# Nanobody substitutions against the ParE toxin

The target is plasmid stabilization system protein ParE from Cyclobacteriaceae.

Target sequence: MDERVIWTDEAEDQFFNVLDYWKNRTQSYSYPIKIKEELDQRILFILENPLIGKESEIPGVRSLNFLKYFKIIYGIYKGQLVILNFWDMRQDPEGNPFS

Starting nanobody (the binder, numbered sequentially): QVQLQESGGGLVQAGGSLRLSCAASGRISSNDVMGWFRQAPGKEREFVAAISTSDGSTKYVDSVKGRFTISRDNSKNTVYLEMNSLKPEDTAVYYCGASILPFRRAGDPDYYVYWGQGTQVTVSS

Here is the predicted structure of the unmutated complex.
């Protein structure tokens, strides 16, 4: 069923770093769990509505925001959703356009 | 949210086999990784095996490689742990867990936020 979602190594590391940052900052798993649950709902929504996200300058690459500050960068390739990047727009100075 | 229920534990002689099952209910599709951990008396819960729900990749602790096999039902929210060539040191309560991290971090118990109640496996010599 969920074989249709693939994470790049970069996106996995970005997701871990965001969850780890908020776990340490809040001293709790509550917000990391909320981030994951909302992310999963957005992923299911994208799987049902592949064109919902904002199209980027790169053909076939889209983005979608959730919980105000988090951004998913993704594409659909051969019927599979590939998560390319994951950002917390408040805290990523390297790749974040708002840093 | 997600509820996990283990079954299949019991008493077995050394060299024997058991098959554990973990049935998940709720929104299991929101969790990409299922894993098995075990806890012997007086010890911390330790990683045994994990499986990715997205591509079926597996990971094992070294002490069980070649003896244990983790698998999942293709269309069901059920994960299995086939345990062969059991040793007395495998005696523990076995817990099924679901992780909020992608598979590369599947051995890290800190982000398994859904747990079953455990099933006892006892291996006699």
């Amino acid at each position: 069923m969920d074989e249709r979602v693939i994470w790049t190594d970069e996106a996995e590391d970005q997701f871990f770093n965001v969850l780890d940052y908020w776990k340490n900052r809040t001293q709790s798993y509550s917000y990391p769990i909320k981030i994951k649950e909302e992310l999963d709902q957005r992923i299911l929504f994208i799987l049902e509505n592949p064109l919902i996200g904002k199209e980027s300058e790169i053909p076939g690459v889209r983005s979608l925001n959730f919980l105000k500050y988090f951004k998913i960068i993704y594409g659909i390739y051969k019927g599979q959703l590939v998560i390319l990047n994951f950002w917390d727009m408040r805290q990523d100075p390297e790749g974040n356009p708002f840093s | 949210q997600v509820q996990l229920q283990e079954s299949g534990g019991g008493l077995v002689q050394a060299g024997g086999s058991l098959r554990l099952s973990c049935a998940a209910s709720g929104r299991i599709s929101s969790n990409d990784v299922m894993g098995w951990f075990r806890q012997a008396p007086g010890k911390e819960r330790e990683f045994v095996a994990a499986i990715s729900t997205s591509d079926g990749s597996t990971k094992y602790v070294d002490s069980v490689k070649g003896r244990f096999t983790i698998s999942r039902d293709n269309s069901k929210n059920t994960v299995y742990l086939e345990m062969n060539s059991l040793k007395p040191e495998d005696t523990a309560v076995y817990y099924c867990g679901a992780s909020i991290l992608p598979f590369r971090r599947a051995g890290d118990p800190d982000y398994y936020v859904y747990w079953g109640q455990g099933t006892q496996v006892t291996v006699s010599s």

All structures and outcomes here are computed predictions, and none has been tested experimentally.

## Y114L

The binder's Y114, in CDR3, only grazes target I33 and E37. With Y114L, modelled binding drops sharply. The mutant has no reliable pose. Such light contacts do not explain the loss, so the tyrosine may instead support the CDR3 loop.

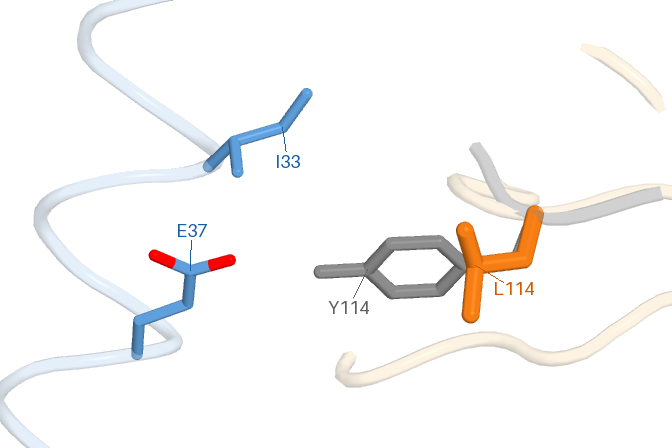
Y114L overlaid on the earlier pose, with the old side chain gray, the new one orange and target I33 and E37 blue. Here and below, any dashes link polar atoms that lie close in one sampled model; only those that persist from model to model count as bonds in the text.

## R104W

R104 in the binder's CDR3 forms salt bridges with target E12 and D13, packs against E12 and hydrogen-bonds to the D9 backbone. R104W is a large predicted regression from the best design so far. It cannot be placed with confidence, probably because tryptophan brings bulk but no positive charge to this acidic patch.

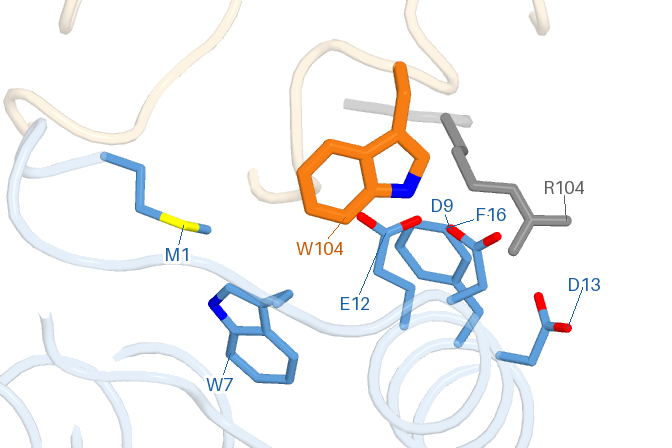
R104W near target D9, E12, D13 and F16.

## S54N

The binder's S54, in CDR2, brushes target D2 and E3. The S54N mutant gains predicted affinity. Asparagine rests against target V5 and hydrogen-bonds to its backbone, while binder R104 adds packing against D9. The longer side chain seems to reach a strand that serine cannot. S54N is carried forward.

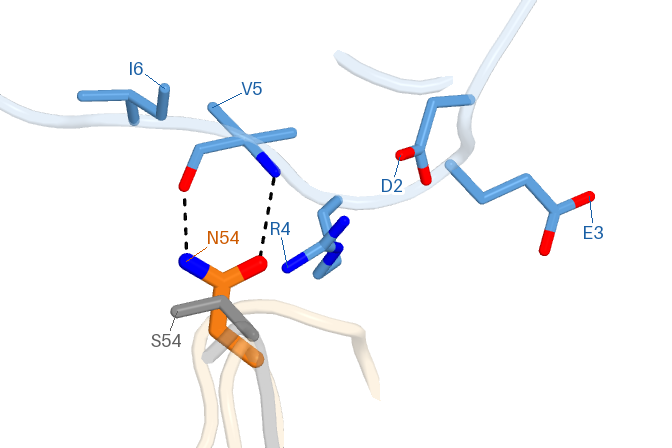
S54N beside target D2 through I6.

## D32W

D32 in the binder's CDR1 forms a salt bridge with target K36 but lies near the like-charged D40. The binding outlook for D32W is likely negative. Tryptophan lies against K36 and hydrogen-bonds to D40, but binder R104 loses packing and R105 loses its salt bridge to target D13. In this pose, the new contacts apparently fail to repay the lost ones.

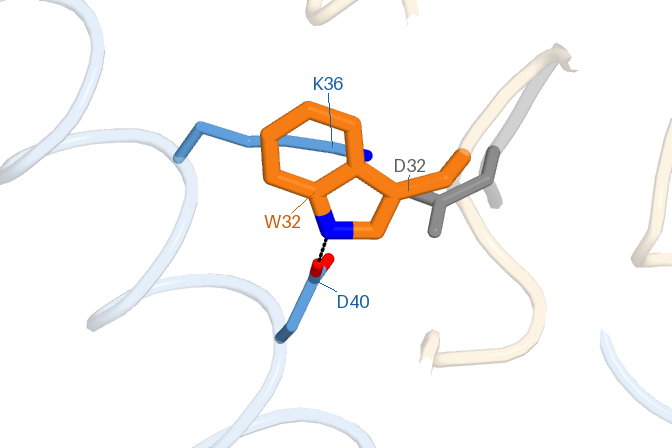
D32W with target K36 and D40.

## V113P

The binder's V113, in CDR3, sits against target Y29 and I33. With V113P, modelled binding falls. Proline keeps Y29 but loses I33, and binder S29 lets go of target D40, although a salt bridge appears between binder R27 and target E37. The rigid ring may cover this hydrophobic spot less well.

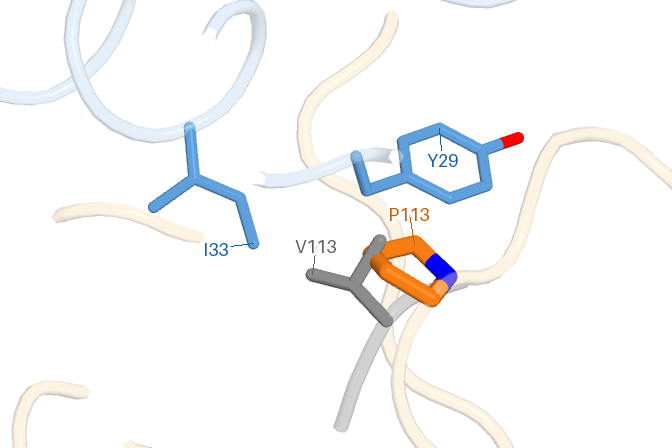
V113P with target Y29 and I33.

## I100V

I100 in the binder's CDR3 nestles among target L19, P32, I33 and K36. I100V is a large predicted step down from the best design so far. No dependable pose emerges. Valine is just one methylene smaller, which suggests that this site demands a close fit.

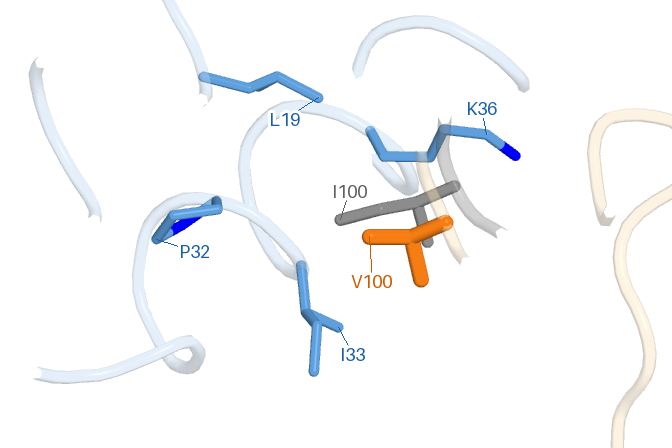
I100V among target L19, P32, I33 and K36.

## S30T, L101F and P109E

The binder's S30 (CDR1) grazes target E3 and V5, its L101 (CDR3) packs against F16, and its P109 (CDR3) has no steady contact. The triple mutant gains predicted affinity.

The pose shifts. F101 spreads across target F16, L19, D20, K23 and Y29, while T30 meets V5 and makes a backbone hydrogen bond to K36. E109 stays out of contact, and binder R105 loses its salt bridge to target D13. An aromatic ring plausibly suits this broad helical surface, but no substitution can be credited alone. All three are carried forward.

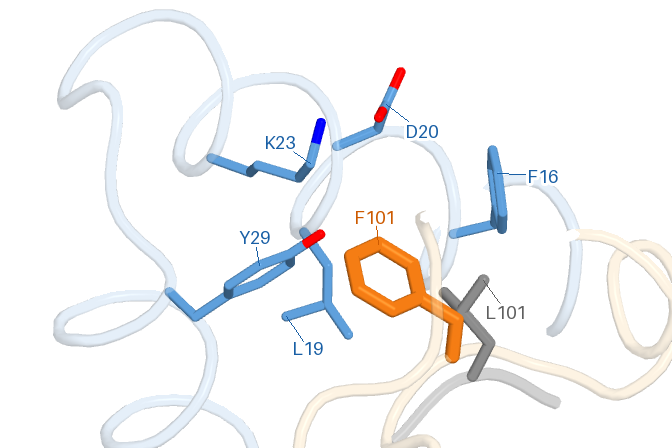
L101F with target F16, L19, D20, K23 and Y29.

## V113L

Binder V113 still rests on target Y29 and I33. The binding outlook for V113L is likely neutral. Leucine touches the same residues, so either aliphatic side chain seems adequate. Valine stays.

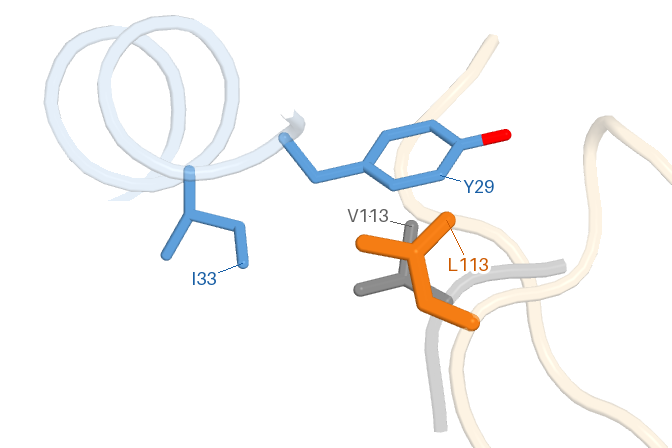
V113L with target Y29 and I33.

## I100W

Binder I100 remains lodged among target L19, P32, I33 and K36. With I100W, modelled binding drops steeply. The mutant finds no trustworthy pose. Since the smaller valine also fares badly, the site probably selects for shape as well as hydrophobicity.

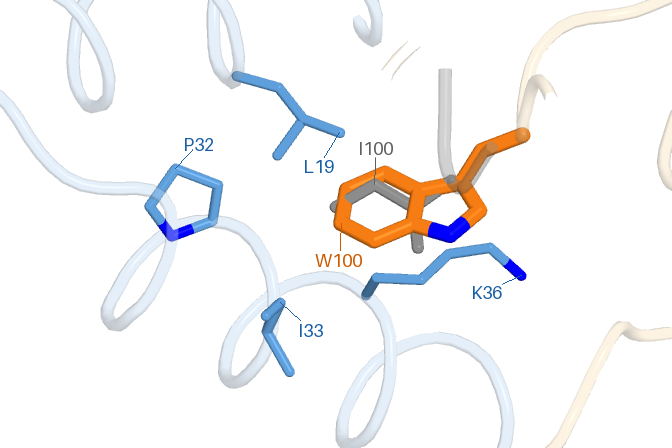
I100W among target L19, P32, I33 and K36.

## Y111S

Y111 in the binder's CDR3 leans on target F16 and D20. Y111S is a predicted regression from the best design so far. Serine makes no lasting contact, and binder T30 leaves target V5. The small side chain is probably unable to reach the helix.

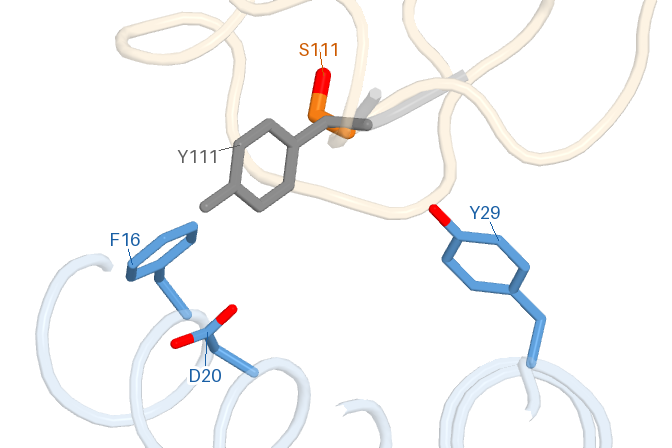
Y111S near target F16, D20 and Y29.

## D32W with T30, F101 and E109

In the current design, binder D32 still pairs with target K36. This time the D32W mutant gains a great deal of predicted affinity.

Tryptophan now packs against target M1, W7, E12, F15 and K36. Nearby, binder T30 moves from target V5 to E37, N54 meets M1, and S29 bonds to K36 through the backbone. The pose shift that came with the triple mutant probably puts this largely hydrophobic pocket within reach, so a substitution that loses in one background can win in another. D32W is carried forward.

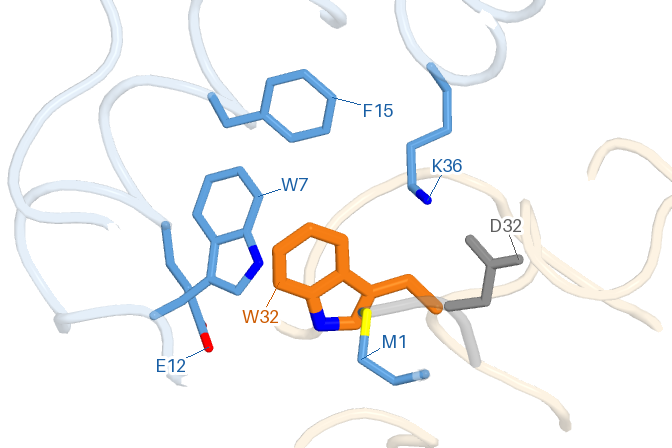
D32W with target M1, W7, E12, F15 and K36.

## Y114V

The binder's Y114 makes only glancing contact with target I33. The binding outlook for Y114V is likely very negative. Valine has no stable contact, the pose shifts, and binder W32 loses target W7. As with leucine, the result suggests that the tyrosine holds the binder in a useful shape.

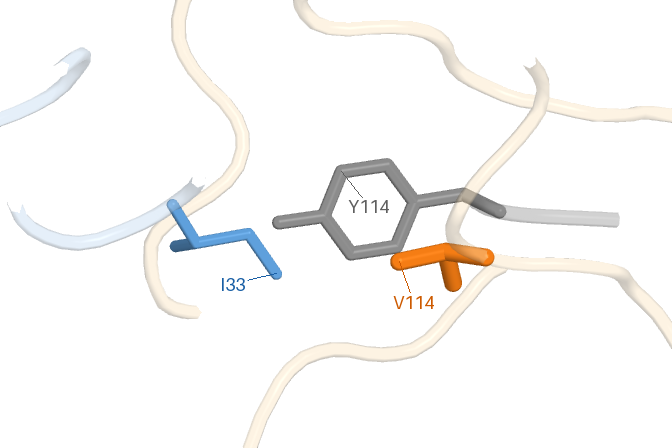
Y114V near target I33.

## W32V

Binder W32 occupies the pocket lined by target M1, W7, E12, F15 and K36. With W32V, modelled binding falls sharply. Valine merely skims K36, and binder T30 returns to target V5. Hydrophobic character seems insufficient without the large ring to fill the space.

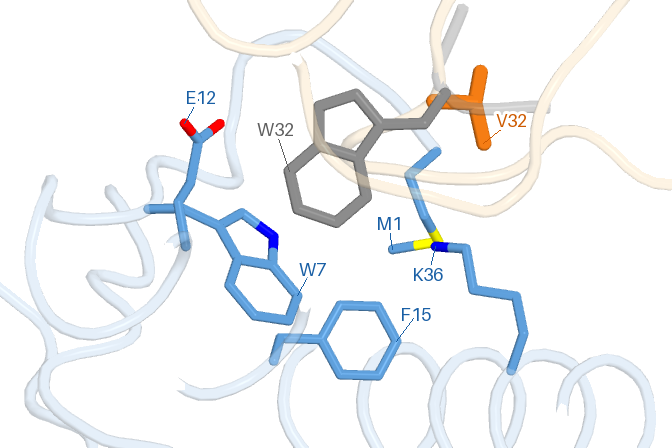
W32V with target M1, W7, E12, F15 and K36.

## T30G

The binder's T30 rests against target E37. T30G is a large predicted setback from the best design so far. Glycine holds no contact, and binder W32 loses target W7 and E12 as binder N31 takes them up. A more flexible CDR1 may seat the tryptophan less well.

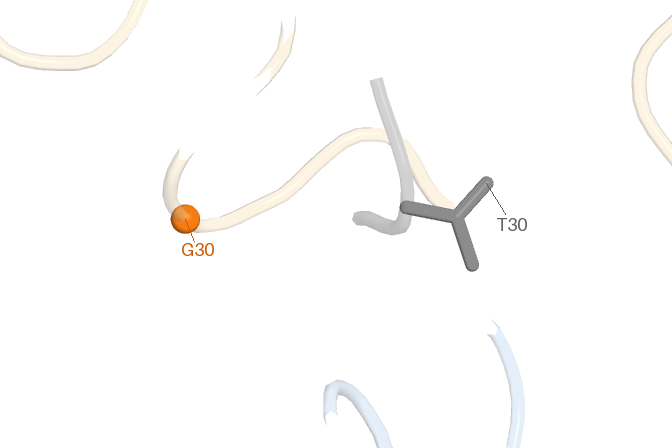
T30G with the old binder overlaid on the new pose and no target residue near enough to draw.

## S29Q, R104L and Y111H

Binder S29 (CDR1) makes a backbone hydrogen bond to target K36. Binder R104 forms a salt bridge with D13, hydrogen-bonds to N17 and touches F16, while binder Y111 lies along F16, D20 and K23 and hydrogen-bonds to D20. The triple mutant loses much of its predicted affinity.

Q29 reaches target D40 and L44, but L104 and H111 keep only F16. The lost polar bonds are a likely cause, though the substitutions cannot be separated.

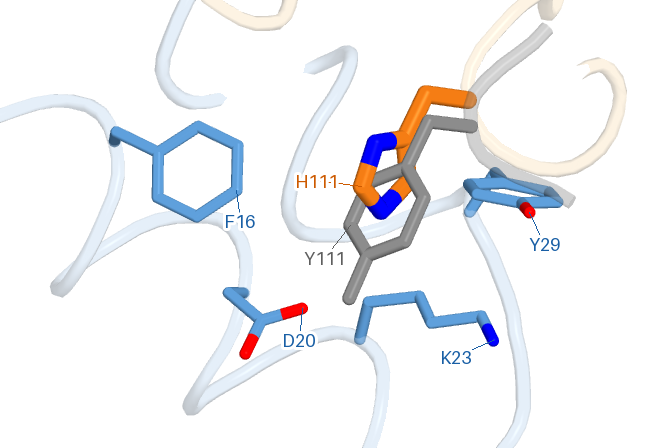
Y111H with target F16, D20, K23 and Y29.

## R105H

R105 in the binder's CDR3 lies against target F16. The binding outlook for R105H is likely negative. Histidine keeps F16, so the local contacts do not explain the decline. Farther away, binder S29 and N54 lose target K36 and M1, respectively.

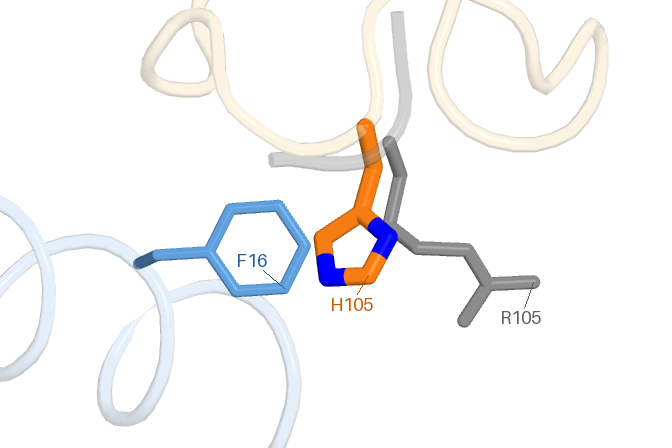
R105H beside target F16.

## P102F

P102 in the binder's CDR3 fits against target F15 and F16. With P102F, modelled binding drops heavily. Phenylalanine keeps F15 but leaves F16 for W7 and E12, and binder W32 loses W7. The two rings probably compete for one pocket, and the loop may also miss proline's rigidity.

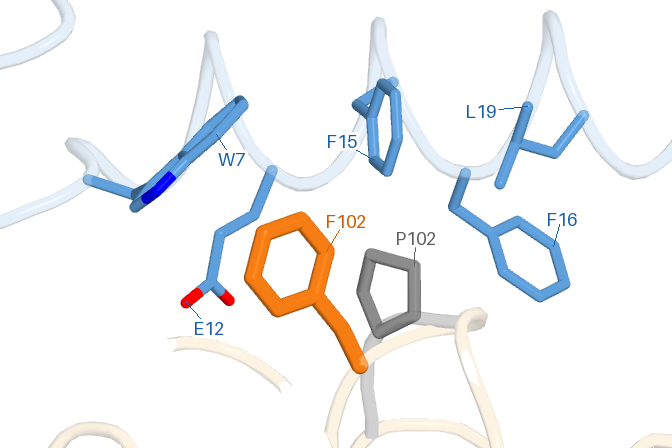
P102F with target W7, E12, F15, F16 and L19.

## N54S, P102V and Y112P

Binder N54 touches target M1 and hydrogen-bonds to E12, binder P102 sits against F15 and F16, and binder Y112 (CDR3) grazes Y29. This mutant is a large predicted regression from the best design so far. It has no reliable pose. Removing one proline and adding another may reshape CDR3, and the N54 bond is probably lost too, but the blame cannot be assigned.

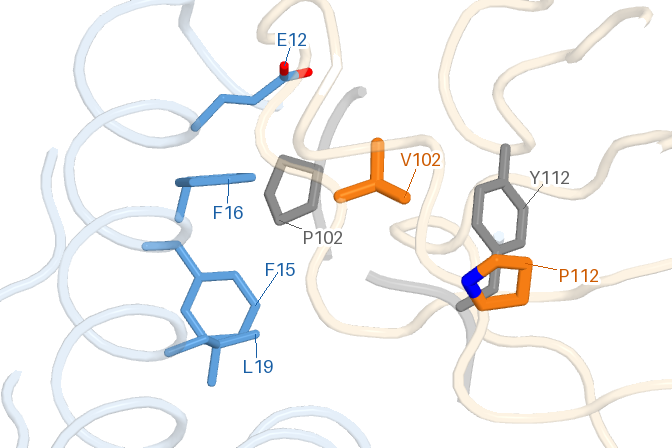
P102V and Y112P overlaid on the earlier pose, with target E12, F15, F16 and L19.

## Resulting design

The best design overall carries S30T, D32W, S54N, L101F and P109E. It is predicted to bind far better than the starting nanobody, with a confidently modelled interface.

Final sequence: QVQLQESGGGLVQAGGSLRLSCAASGRISTNWVMGWFRQAPGKEREFVAAISTNDGSTKYVDSVKGRFTISRDNSKNTVYLEMNSLKPEDTAVYYCGASIFPFRRAGDEDYYVYWGQGTQVTVSS

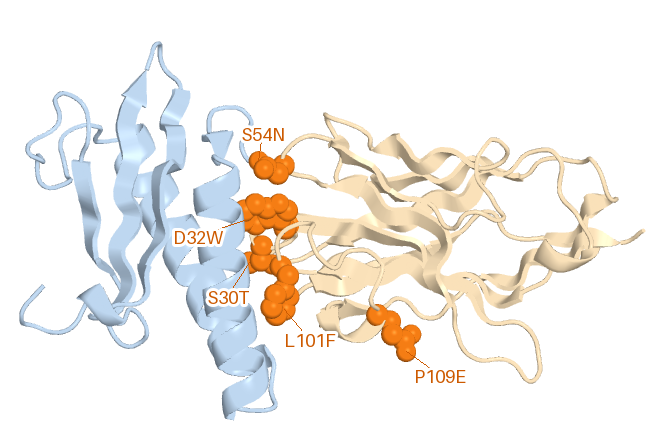
The final complex, with the target pale blue, the binder pale orange and the side chains that differ from the start as orange spheres.

## What this target wants from a binder

The predictions favor closely fitted hydrophobic side chains on the target's helices. Binder position 100 needs isoleucine against target L19, P32, I33 and K36. The best design also lays F101 across the surface from target F16 to Y29, and P102 against F15 and F16. Position 113 accepts valine or leucine. At position 32, tryptophan is favored, provided the pose lets it reach target W7 and F15.

Around this core, the predictions favor polar partners: binder R104 for target D13 and N17, Y111 for D20, and N54 for E12. They also favor keeping binder T30, R105 and Y114, although their direct contacts are modest.

They argue against resizing I100, shrinking W32 or Y111, removing the charge at 104, and placing glycine at 30, a large ring at 102 or proline at 113.